# A nanobody against CbiX, residue by residue

The starting design was a 121-residue nanobody (VHH) that lay across several helices, a strand and neighbouring loops of the CbiX protein from Halobacteroidaceae. All structures and effects described here came from computational assessment of the interface, not from experiments.

The target, possibly one domain of the protein: MKTGVIILGHGSKAEESNQAFHEFCQMTEESLNYDLVTGCALQFAEPRLNDAVADAVEVGMERLIVVPLFLFPGNHVQKDVPKALDKLKEEYTDVEFIYADHIGSDDRLTEIVADRIKEVV

The starting nanobody: QVQLVESGGGLVQAGGSLRLSCAASGFTFSDYYMHWYRQAPGKEREWVAAISSSGGRTHYADSVKGRFTISRDNAKNTVYLQMNSLKPEDTAVYYCNVIPYSSRPFSQRYWGQGTQVTVSS

Predicted complex (target, then binder):
């Protein structure tokens, strides 16, 4: 079963932020063993979630795992994205959609914070 | 700024081969999936093949599997489509394509001028 991963960020009007997100998606693609790994934006940048889904289906993905790259669960994670996914399920009835958990609190994140502190002390 | 220049098309007899090239500039080529599409007169544009940023993942439309091979050379900023066992139904203008992640207000993907492939019986 061809499985794609769609990493969903907020998007930004600031192109430096968009570039950083894209670079993260590229790093993630290289570290994973899925048929497709790509990024999209909820707002302010393109491709949007619906565009990324359409592109992944065109390439032949049969299952899409949507990973919200949000640290904590706000309205986007809890309401907006699930609502958008429900509409996409109706449009793409032959594709399995899986909505993964947000990033949340994780010991690996605390290690990253420690590293950032060490870089300046 | 993004420029995509396709070349290598021509007239060929059925059963023959052609190799298409797409020279890319104006973006960090090695960070993006690249695609080939084609459009026959009076028909919808059809996705043909895709290749991951590193070249490690490739995808093909069912109509071309086993006959076409997509490849890339990141040092030359070039994506290729090797087309073997050509059929008259492969006659089309062939386009390469990239989807940037950006807040800039575009309404469209970046497309080149295309290269004509004509397969005679």
């Amino acid at each position: 079963m061809k499985t794609g991963v769609i990493i969903l960020g907020h998007g930004s009007k600031a192109e430096e932020s968009n570039q950083a997100f894209h670079e993260f998606c590229q790093m993630t693609e290289e570290s994973l063993n899925y048929d497709l790994v790509t990024g999209c934006a909820l707002q302010f940048a393109e491709p949007r979630l619906n565009d990324a889904v359409a592109d992944a289906v065109e390439v032949g993905m049969e299952r899409l795992i949507v990973v919200p790259l949000f640290l904590f669960p706000g309205n986007h994670v809890q309401k907006d994205v699930p609502k958008a996914l429900d509409k996409l399920k109706e449009e793409y009835t032959d594709v399995e959609f899986i909505y993964a958990d947000h990033i949340g609190s994780d010991d690996r994140l605390t290690e990253i914070v420690a590293d950032r502190i060490k870089e300046v002390v | 700024q993004v420029q995509l220049v396709e070349s290598g098309g021509g007239l060929v007899q059925a059963g023959g081969s052609l190799r298409l090239s797409c020279a890319a500039s104006g973006f960090t080529f090695s960070d993006y999936y690249m695609h080939w599409y084609r459009q026959a007169p009076g028909k919808e544009r059809e996705w043909v093949a895709a290749i991951s940023s590193s070249g490690g993942r490739t995808h093909y439309a069912d109509s071309v599997k086993g006959r076409f091979t997509i490849s890339r050379d990141n040092a030359k900023n070039t994506v290729y489509l090797q087309m073997n066992s050509l059929k008259p139904e492969d006659t089309a203008v062939y386009y390469c394509n990239v989807i940037p992640y950006s807040s800039r207000p575009f309404s469209q993907r970046y497309w080149g001028q295309g290269t004509q492939v004509t397969v005679s019986s």

Numbering runs sequentially along each chain and follows no antibody scheme. In the starting model, CDR1 rested on the target's His22 and Leu36, while CDR2 hydrogen-bonded to its Gln26, Asn33 and Asp35. Framework residues Tyr37 and Trp47 covered the target's Glu58 and Val59. In CDR3, Tyr101 lay against a broad patch including the target's Phe21 and Pro47, and Arg109 formed a salt bridge with the target's Asp55. Every change below was made to the nanobody.

## CDR3 and CDR1

The first design combined p.Pro100Val and p.Ser107Gly and was predicted to be very harmful. Pro100 had only grazed the target's Glu46 and Pro47, and Ser107 had no lasting contact, yet the variant could not be placed reliably. Both changes give the backbone more freedom, so CDR3 may have lost its shape.

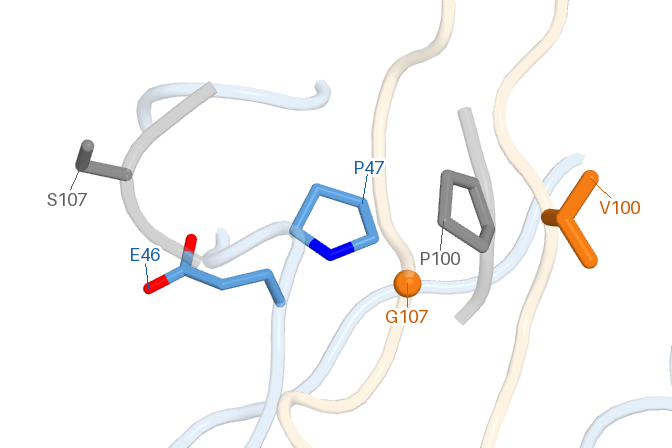
p.Pro100Val and p.Ser107Gly near the target's Glu46 and Pro47, with old side chains in gray, new ones in orange and target residues in blue. Only one of the repeated predictions is pictured each time, with dashes for its possible hydrogen bonds; only those that persist from model to model count as bonds in the text.

Pairing p.Asp31Phe with p.Phe106Pro was predicted to be helpful. Asp31 had touched the target's His22 and hydrogen-bonded to it through the backbone. Phe31 spread across Asn18, Gln19 and His22 of that helix, plausibly because a flat, uncharged ring can lie over polar side chains. Pro106 gave up a faint contact with the target's Glu46.

The nanobody also shifted: Tyr32 moved from the target's His22 to its Pro47, while Tyr33 and His35 reached its Asp55. Neither change could be credited alone, and both were carried forward in what became the best design so far.

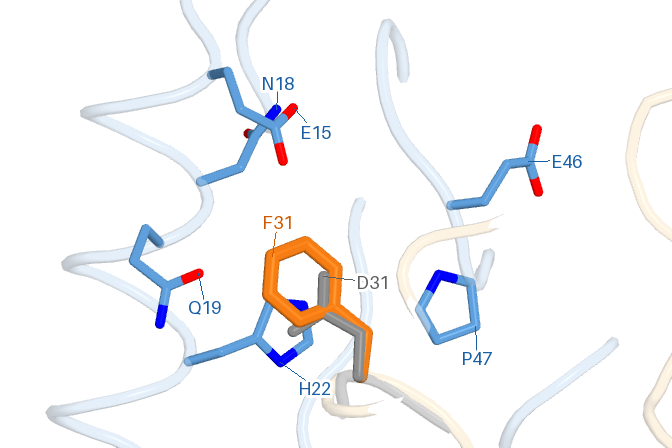
p.Asp31Phe with the target's Asn18, Gln19 and His22, the old binder laid onto the new pose.

## Positions 31 to 33 and the surrounding loops

A design with p.Tyr33Ile and p.Pro100Val was predicted to be strongly harmful. Ile33 still met the target's Leu36 and Asp55, as the tyrosine had, and Val100 brushed the target's Glu46 and Asp51 where the proline had made no regular contact. The contacts did not explain the loss.

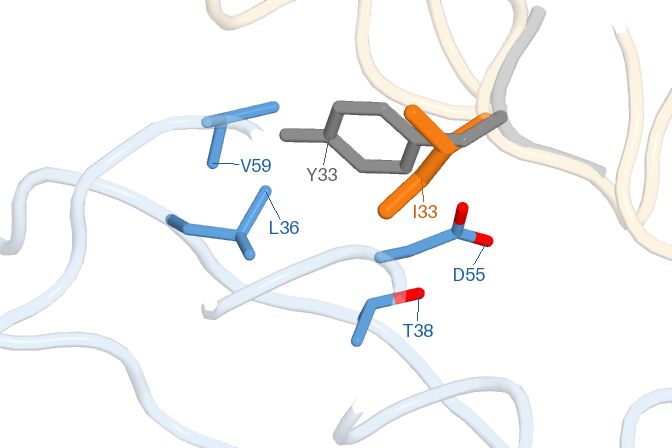
p.Tyr33Ile beside the target's Leu36 and Asp55.

Combining p.Tyr32His with p.Pro100Val was also predicted to do great harm. Tyr32 had leaned on the target's Glu46 and Pro47, and the variant found no dependable pose. Histidine offers a smaller, more polar ring to lay against a proline. However, Val100 was common to all the poor designs up to this point, so either change could have been responsible.

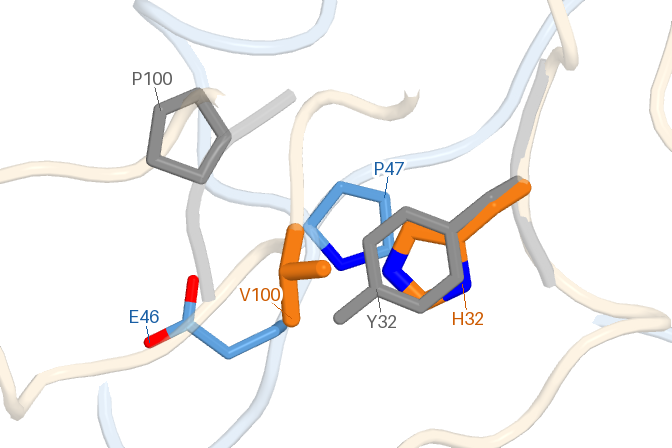
p.Tyr32His and p.Pro100Val by the target's Glu46 and Pro47, the variant laid onto the earlier pose.

With p.Tyr32His and p.Arg104Ser, the prediction was again very harmful, and the binding position was uncertain. In the best design so far, Arg104 formed a salt bridge with the target's Glu46, which a short, neutral serine cannot do. The pair may therefore have weakened the hold on the same target loop from two sides.

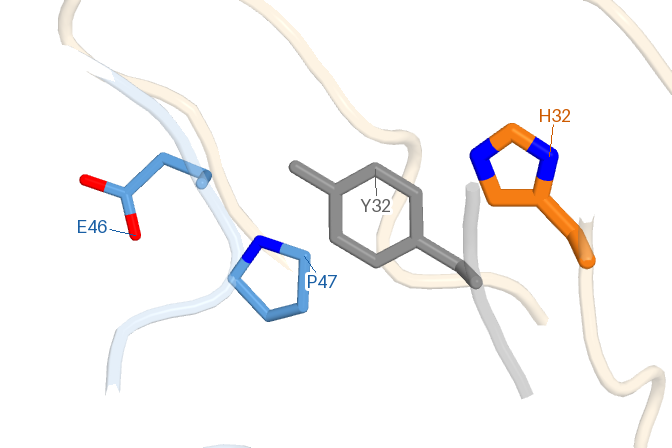
p.Tyr32His next to the target's Glu46 and Pro47.

The changes p.Phe31Arg and p.Tyr33Phe were together predicted to be harmful. Arg31 left the phenylalanine's patch for the target's Glu23 and Gln26, with a backbone hydrogen bond to its His22. Phe33, lacking the hydroxyl, kept the target's Leu36 but lost its Asp55. As the nanobody slid, His35 lost its bond to that aspartate too, and renewed CDR2 hydrogen bonds apparently did not compensate.

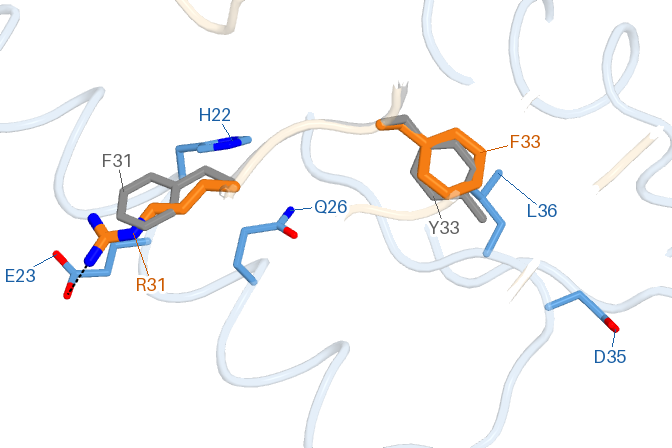
p.Phe31Arg and p.Tyr33Phe with the target's His22, Glu23, Gln26 and Leu36, the old binder laid onto the new pose.

Substantial harm was predicted for p.Tyr32Pro with p.Arg104Gly. Neither new residue kept a regular contact, so both the ring against the target's Pro47 and the salt bridge to its Glu46 disappeared. The pose moved, and Tyr33 and His35 let go of the target's Asp55. Proline and glycine may also have distorted their loops.

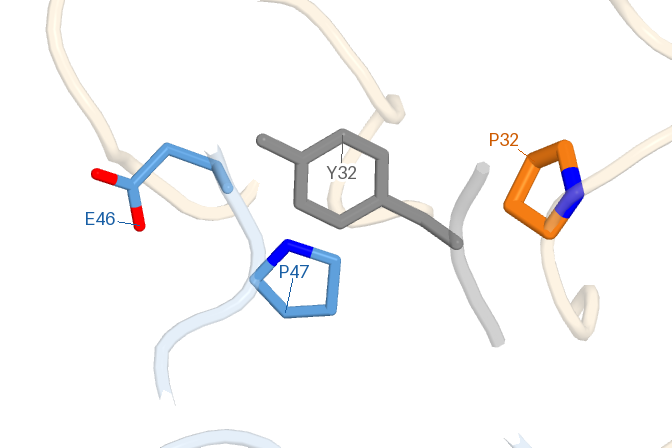
p.Tyr32Pro near the target's Glu46 and Pro47.

The design carrying p.Tyr33Val and p.Tyr101Trp was predicted to be severely harmful and had no trustworthy placement. Valine was probably too short to span the target's Leu36 and Asp55 as Tyr33 had. Tyr101 only skimmed the target's Glu46 in the best design so far, so little contact was at stake there, although the larger tryptophan may have been hard to accommodate.

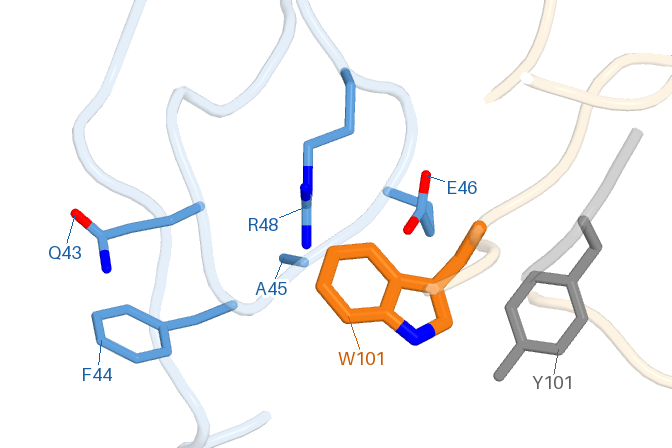
p.Tyr101Trp by the target's Phe44, Ala45 and Glu46, the variant laid onto the earlier pose.

Together, p.Phe31Asn and p.Arg109Tyr were predicted to be highly harmful. Asn31 behaved like the original aspartate, holding only the target's His22 and leaving its Asn18 and Gln19. Tyr109 lost the arginine's marginal contact with the target's Glu58. The pose drifted back toward the starting arrangement, and removing a positive charge near an acidic helix may have added to the cost.

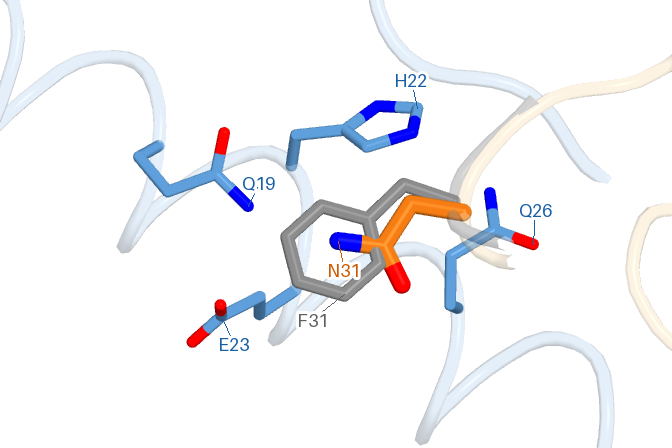
p.Phe31Asn beside the target's Gln19 and His22, the old binder laid onto the new pose.

For p.Phe31Leu with p.Tyr33Phe, the predicted effect was very harmful. Leu31 moved along the target's helix to His22, Glu23 and Gln26. Phe33 again kept the target's Leu36 without its Asp55, and the shifted pose took His35 away from the target's Asp55 and Glu58.

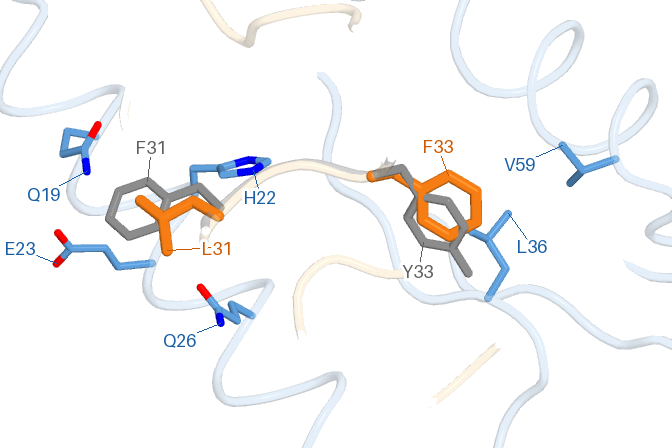
p.Phe31Leu and p.Tyr33Phe with the target's His22, Glu23, Gln26 and Leu36, the old binder laid onto the new pose.

The combination of p.Phe31Leu and p.Ser107Thr was predicted to be harmless, about level with the best design so far, and was not carried forward. Leu31 settled on the target's His22 and Gln26, while Thr107, like the serine, had no lasting contact. The bond from His35 to the target's Asp55 vanished here too, so losing it was not always costly. Comparison with the previous design cast suspicion on Phe33, though Thr107 might instead have offset a cost of the leucine.

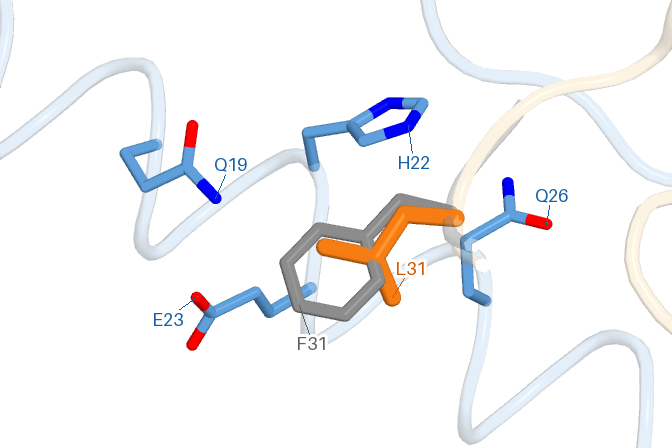
p.Phe31Leu by the target's His22 and Gln26, the old binder laid onto the new pose.

## CDR2 and the region around the target's Glu29

Introducing p.Arg57His and p.Arg104Lys was predicted to be very harmful, leaving the pose unresolved. Arg57 had formed a salt bridge with the target's Glu29 and hydrogen-bonded to the backbone of its Glu29, Leu32 and Tyr34. Histidine lacks the reach and the fan of hydrogen-bond donors needed to copy this. Lys104 kept the positive charge that had paired with the target's Glu46, but not arginine's geometry.

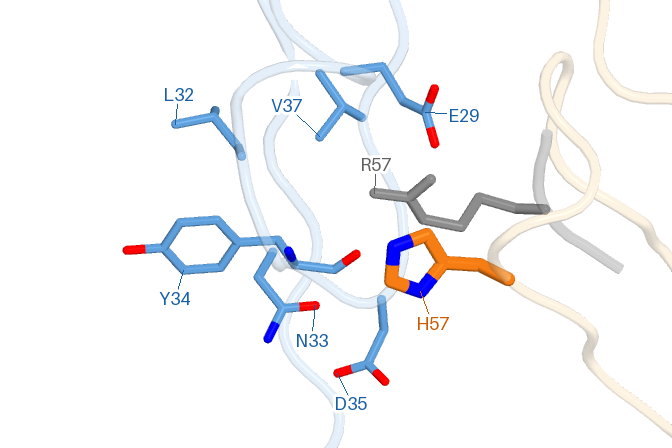
p.Arg57His among the target's Glu29, Leu32 and Tyr34.

The pair p.Tyr32Arg and p.Ser52Arg was predicted to be greatly harmful, and no convincing complex emerged. Tyr32 had covered the target's Glu46 and Pro47, and Ser52 had hydrogen-bonded to its Glu29. Although arginine complements glutamate in charge, it may have been too bulky for the serine's place and a poor substitute for the ring.

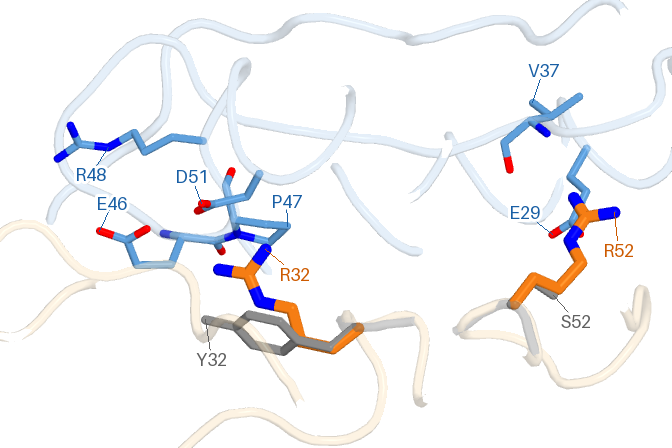
p.Tyr32Arg and p.Ser52Arg with the target's Glu29, Glu46 and Pro47, the variant laid onto the earlier pose.

A strongly harmful effect was predicted for p.Tyr32Asn with p.Arg57Ile, which also failed to settle on the target. Asparagine offered no ring for the target's Pro47, and isoleucine's side chain could form none of the arginine's bonds around the target's Glu29. Either loss might have been enough.

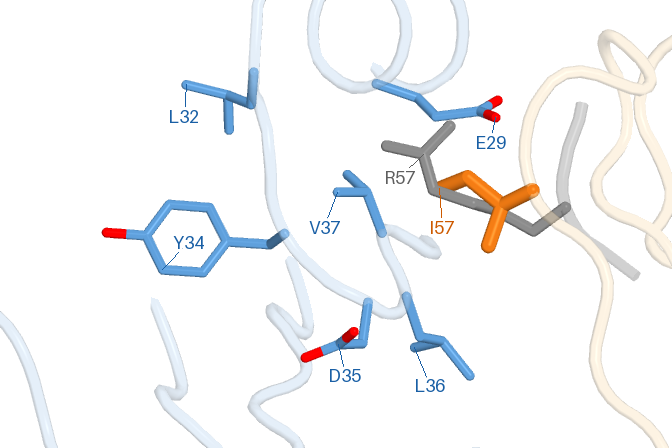
p.Arg57Ile near the target's Glu29, Leu32 and Tyr34.

## The target's helix from Asp51 to Val59

The design with p.Ile99Tyr and p.Arg109His was predicted to be very harmful. Ile99 had sat against the target's Ala54 and Asp55, whereas Tyr99 reached its Glu46, Pro47 and Asp51, hydrogen-bonding to both acids. His109 traded a faint touch on the target's Glu58 for one on its Asp55. The new bonds came with a shift that loosened CDR1 from the target's Asn18, Pro47 and Asp55, which may have outweighed them.

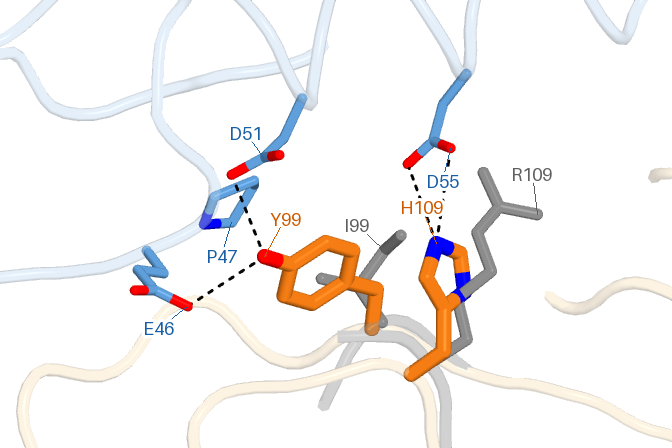
p.Ile99Tyr and p.Arg109His with the target's Glu46, Pro47, Asp51 and Asp55, the old binder laid onto the new pose.

Joining p.Ala50Tyr to p.Pro105His was predicted to be severely harmful, with no reliable pose. Ala50 had just reached the target's Val59, and a tyrosine may have overfilled that space. Pro105 had no regular target contact, so any cost there more likely involved the shape of CDR3.

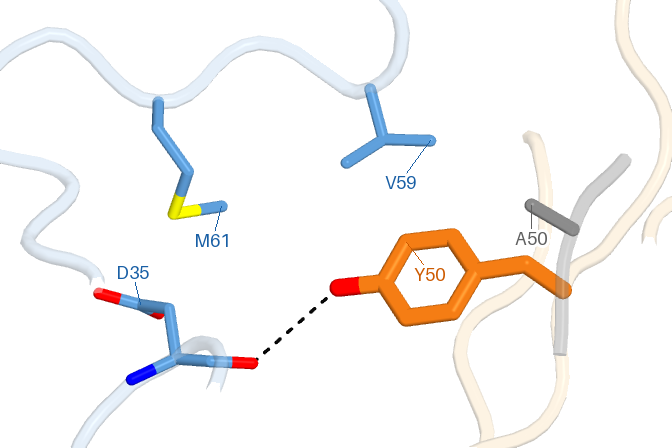
p.Ala50Tyr near the target's Asp35, Val59 and Met61.

## The target's Glu46–Pro47 loop and Leu36 strand

The prediction for p.Tyr32Phe with p.Arg57Tyr was harmful. Phe32 preserved the tyrosine's contacts with the target's Glu46 and Pro47. Tyr57 lay along the target's Glu29, Asp35, Leu36 and Val37, but of the arginine's polar bonds it kept only the one to the target's Tyr34 backbone. Ser52 also lost its bond to the target's Glu29, suggesting that extra packing was a poor exchange for this polar network.

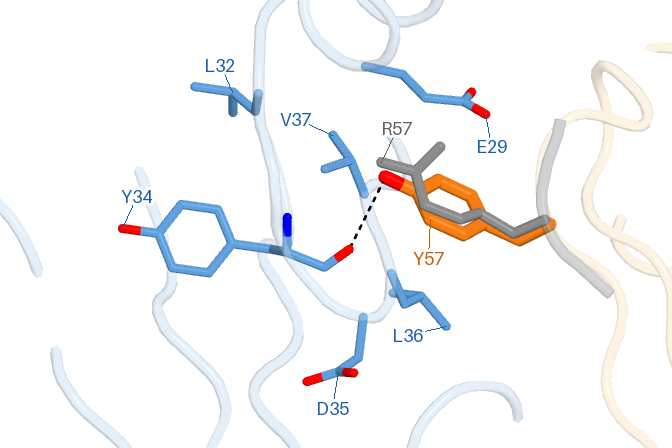
p.Arg57Tyr beside the target's Glu29, Tyr34, Asp35, Leu36 and Val37.

A design pairing p.Tyr32Phe with p.Ser107Asn was predicted to be very helpful, and both changes were kept. Phe32 stayed on the target's Glu46 and Pro47, indicating that the tyrosine hydroxyl was dispensable. Asn107, like the serine, made no lasting contact, while Thr28 in CDR1 gained a hydrogen bond to the target's Glu15. These small differences did not fully explain so large a gain, and neither change was tested alone. The contrast with the previous design did suggest that replacing Arg57 had been the problem there.

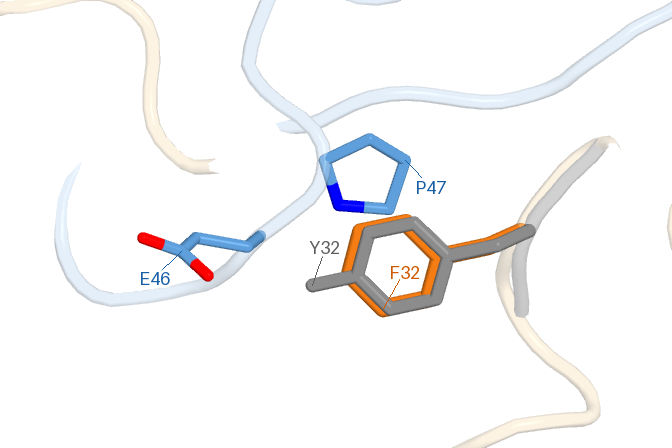
p.Tyr32Phe against the target's Glu46 and Pro47.

## The whole interface

That design was the best overall, carrying p.Asp31Phe, p.Tyr32Phe, p.Phe106Pro and p.Ser107Asn. It was predicted to be far better than the start, with a confidently modelled interface.

Its sequence: QVQLVESGGGLVQAGGSLRLSCAASGFTFSFFYMHWYRQAPGKEREWVAAISSSGGRTHYADSVKGRFTISRDNAKNTVYLQMNSLKPEDTAVYYCNVIPYSSRPPNQRYWGQGTQVTVSS

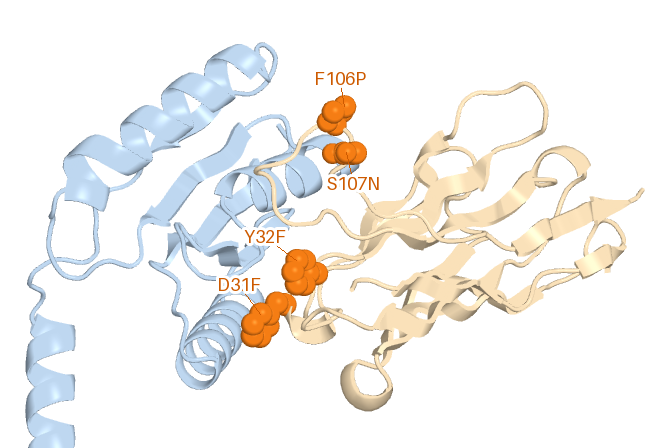
The final complex, with the target in pale blue, the binder in pale orange and side chains that differ from the start as orange spheres.

Because changes always came in pairs, preferences at single positions remained inferences. The predictions favored a hydrophobic residue at binder position 31 against the target's His22 helix, with phenylalanine in the best design and leucine tolerated in one pairing. They favored a six-membered aromatic ring at 32 over the target's Glu46 and Pro47, and tyrosine at 33 between its Leu36 and Asp55.

Around the target's Glu29, they favored a small hydrogen-bonding serine at binder position 52 and an arginine at 57 that could reach the target's backbone. The target's acidic helix from Asp51 to Val59 was held by the binder's His35, Tyr37, Trp47, His59 and Ile99, which combined hydrogen bonds with close packing.

The predictions disfavored added bulk at binder positions 50, 52, 99 and 101, and every design that replaced Pro100, Arg104, Pro105 or Arg109 fared much worse. They favored Pro106 and Asn107 alongside the CDR1 changes, although neither held the target directly, so even CDR3 residues with little contact deserved care.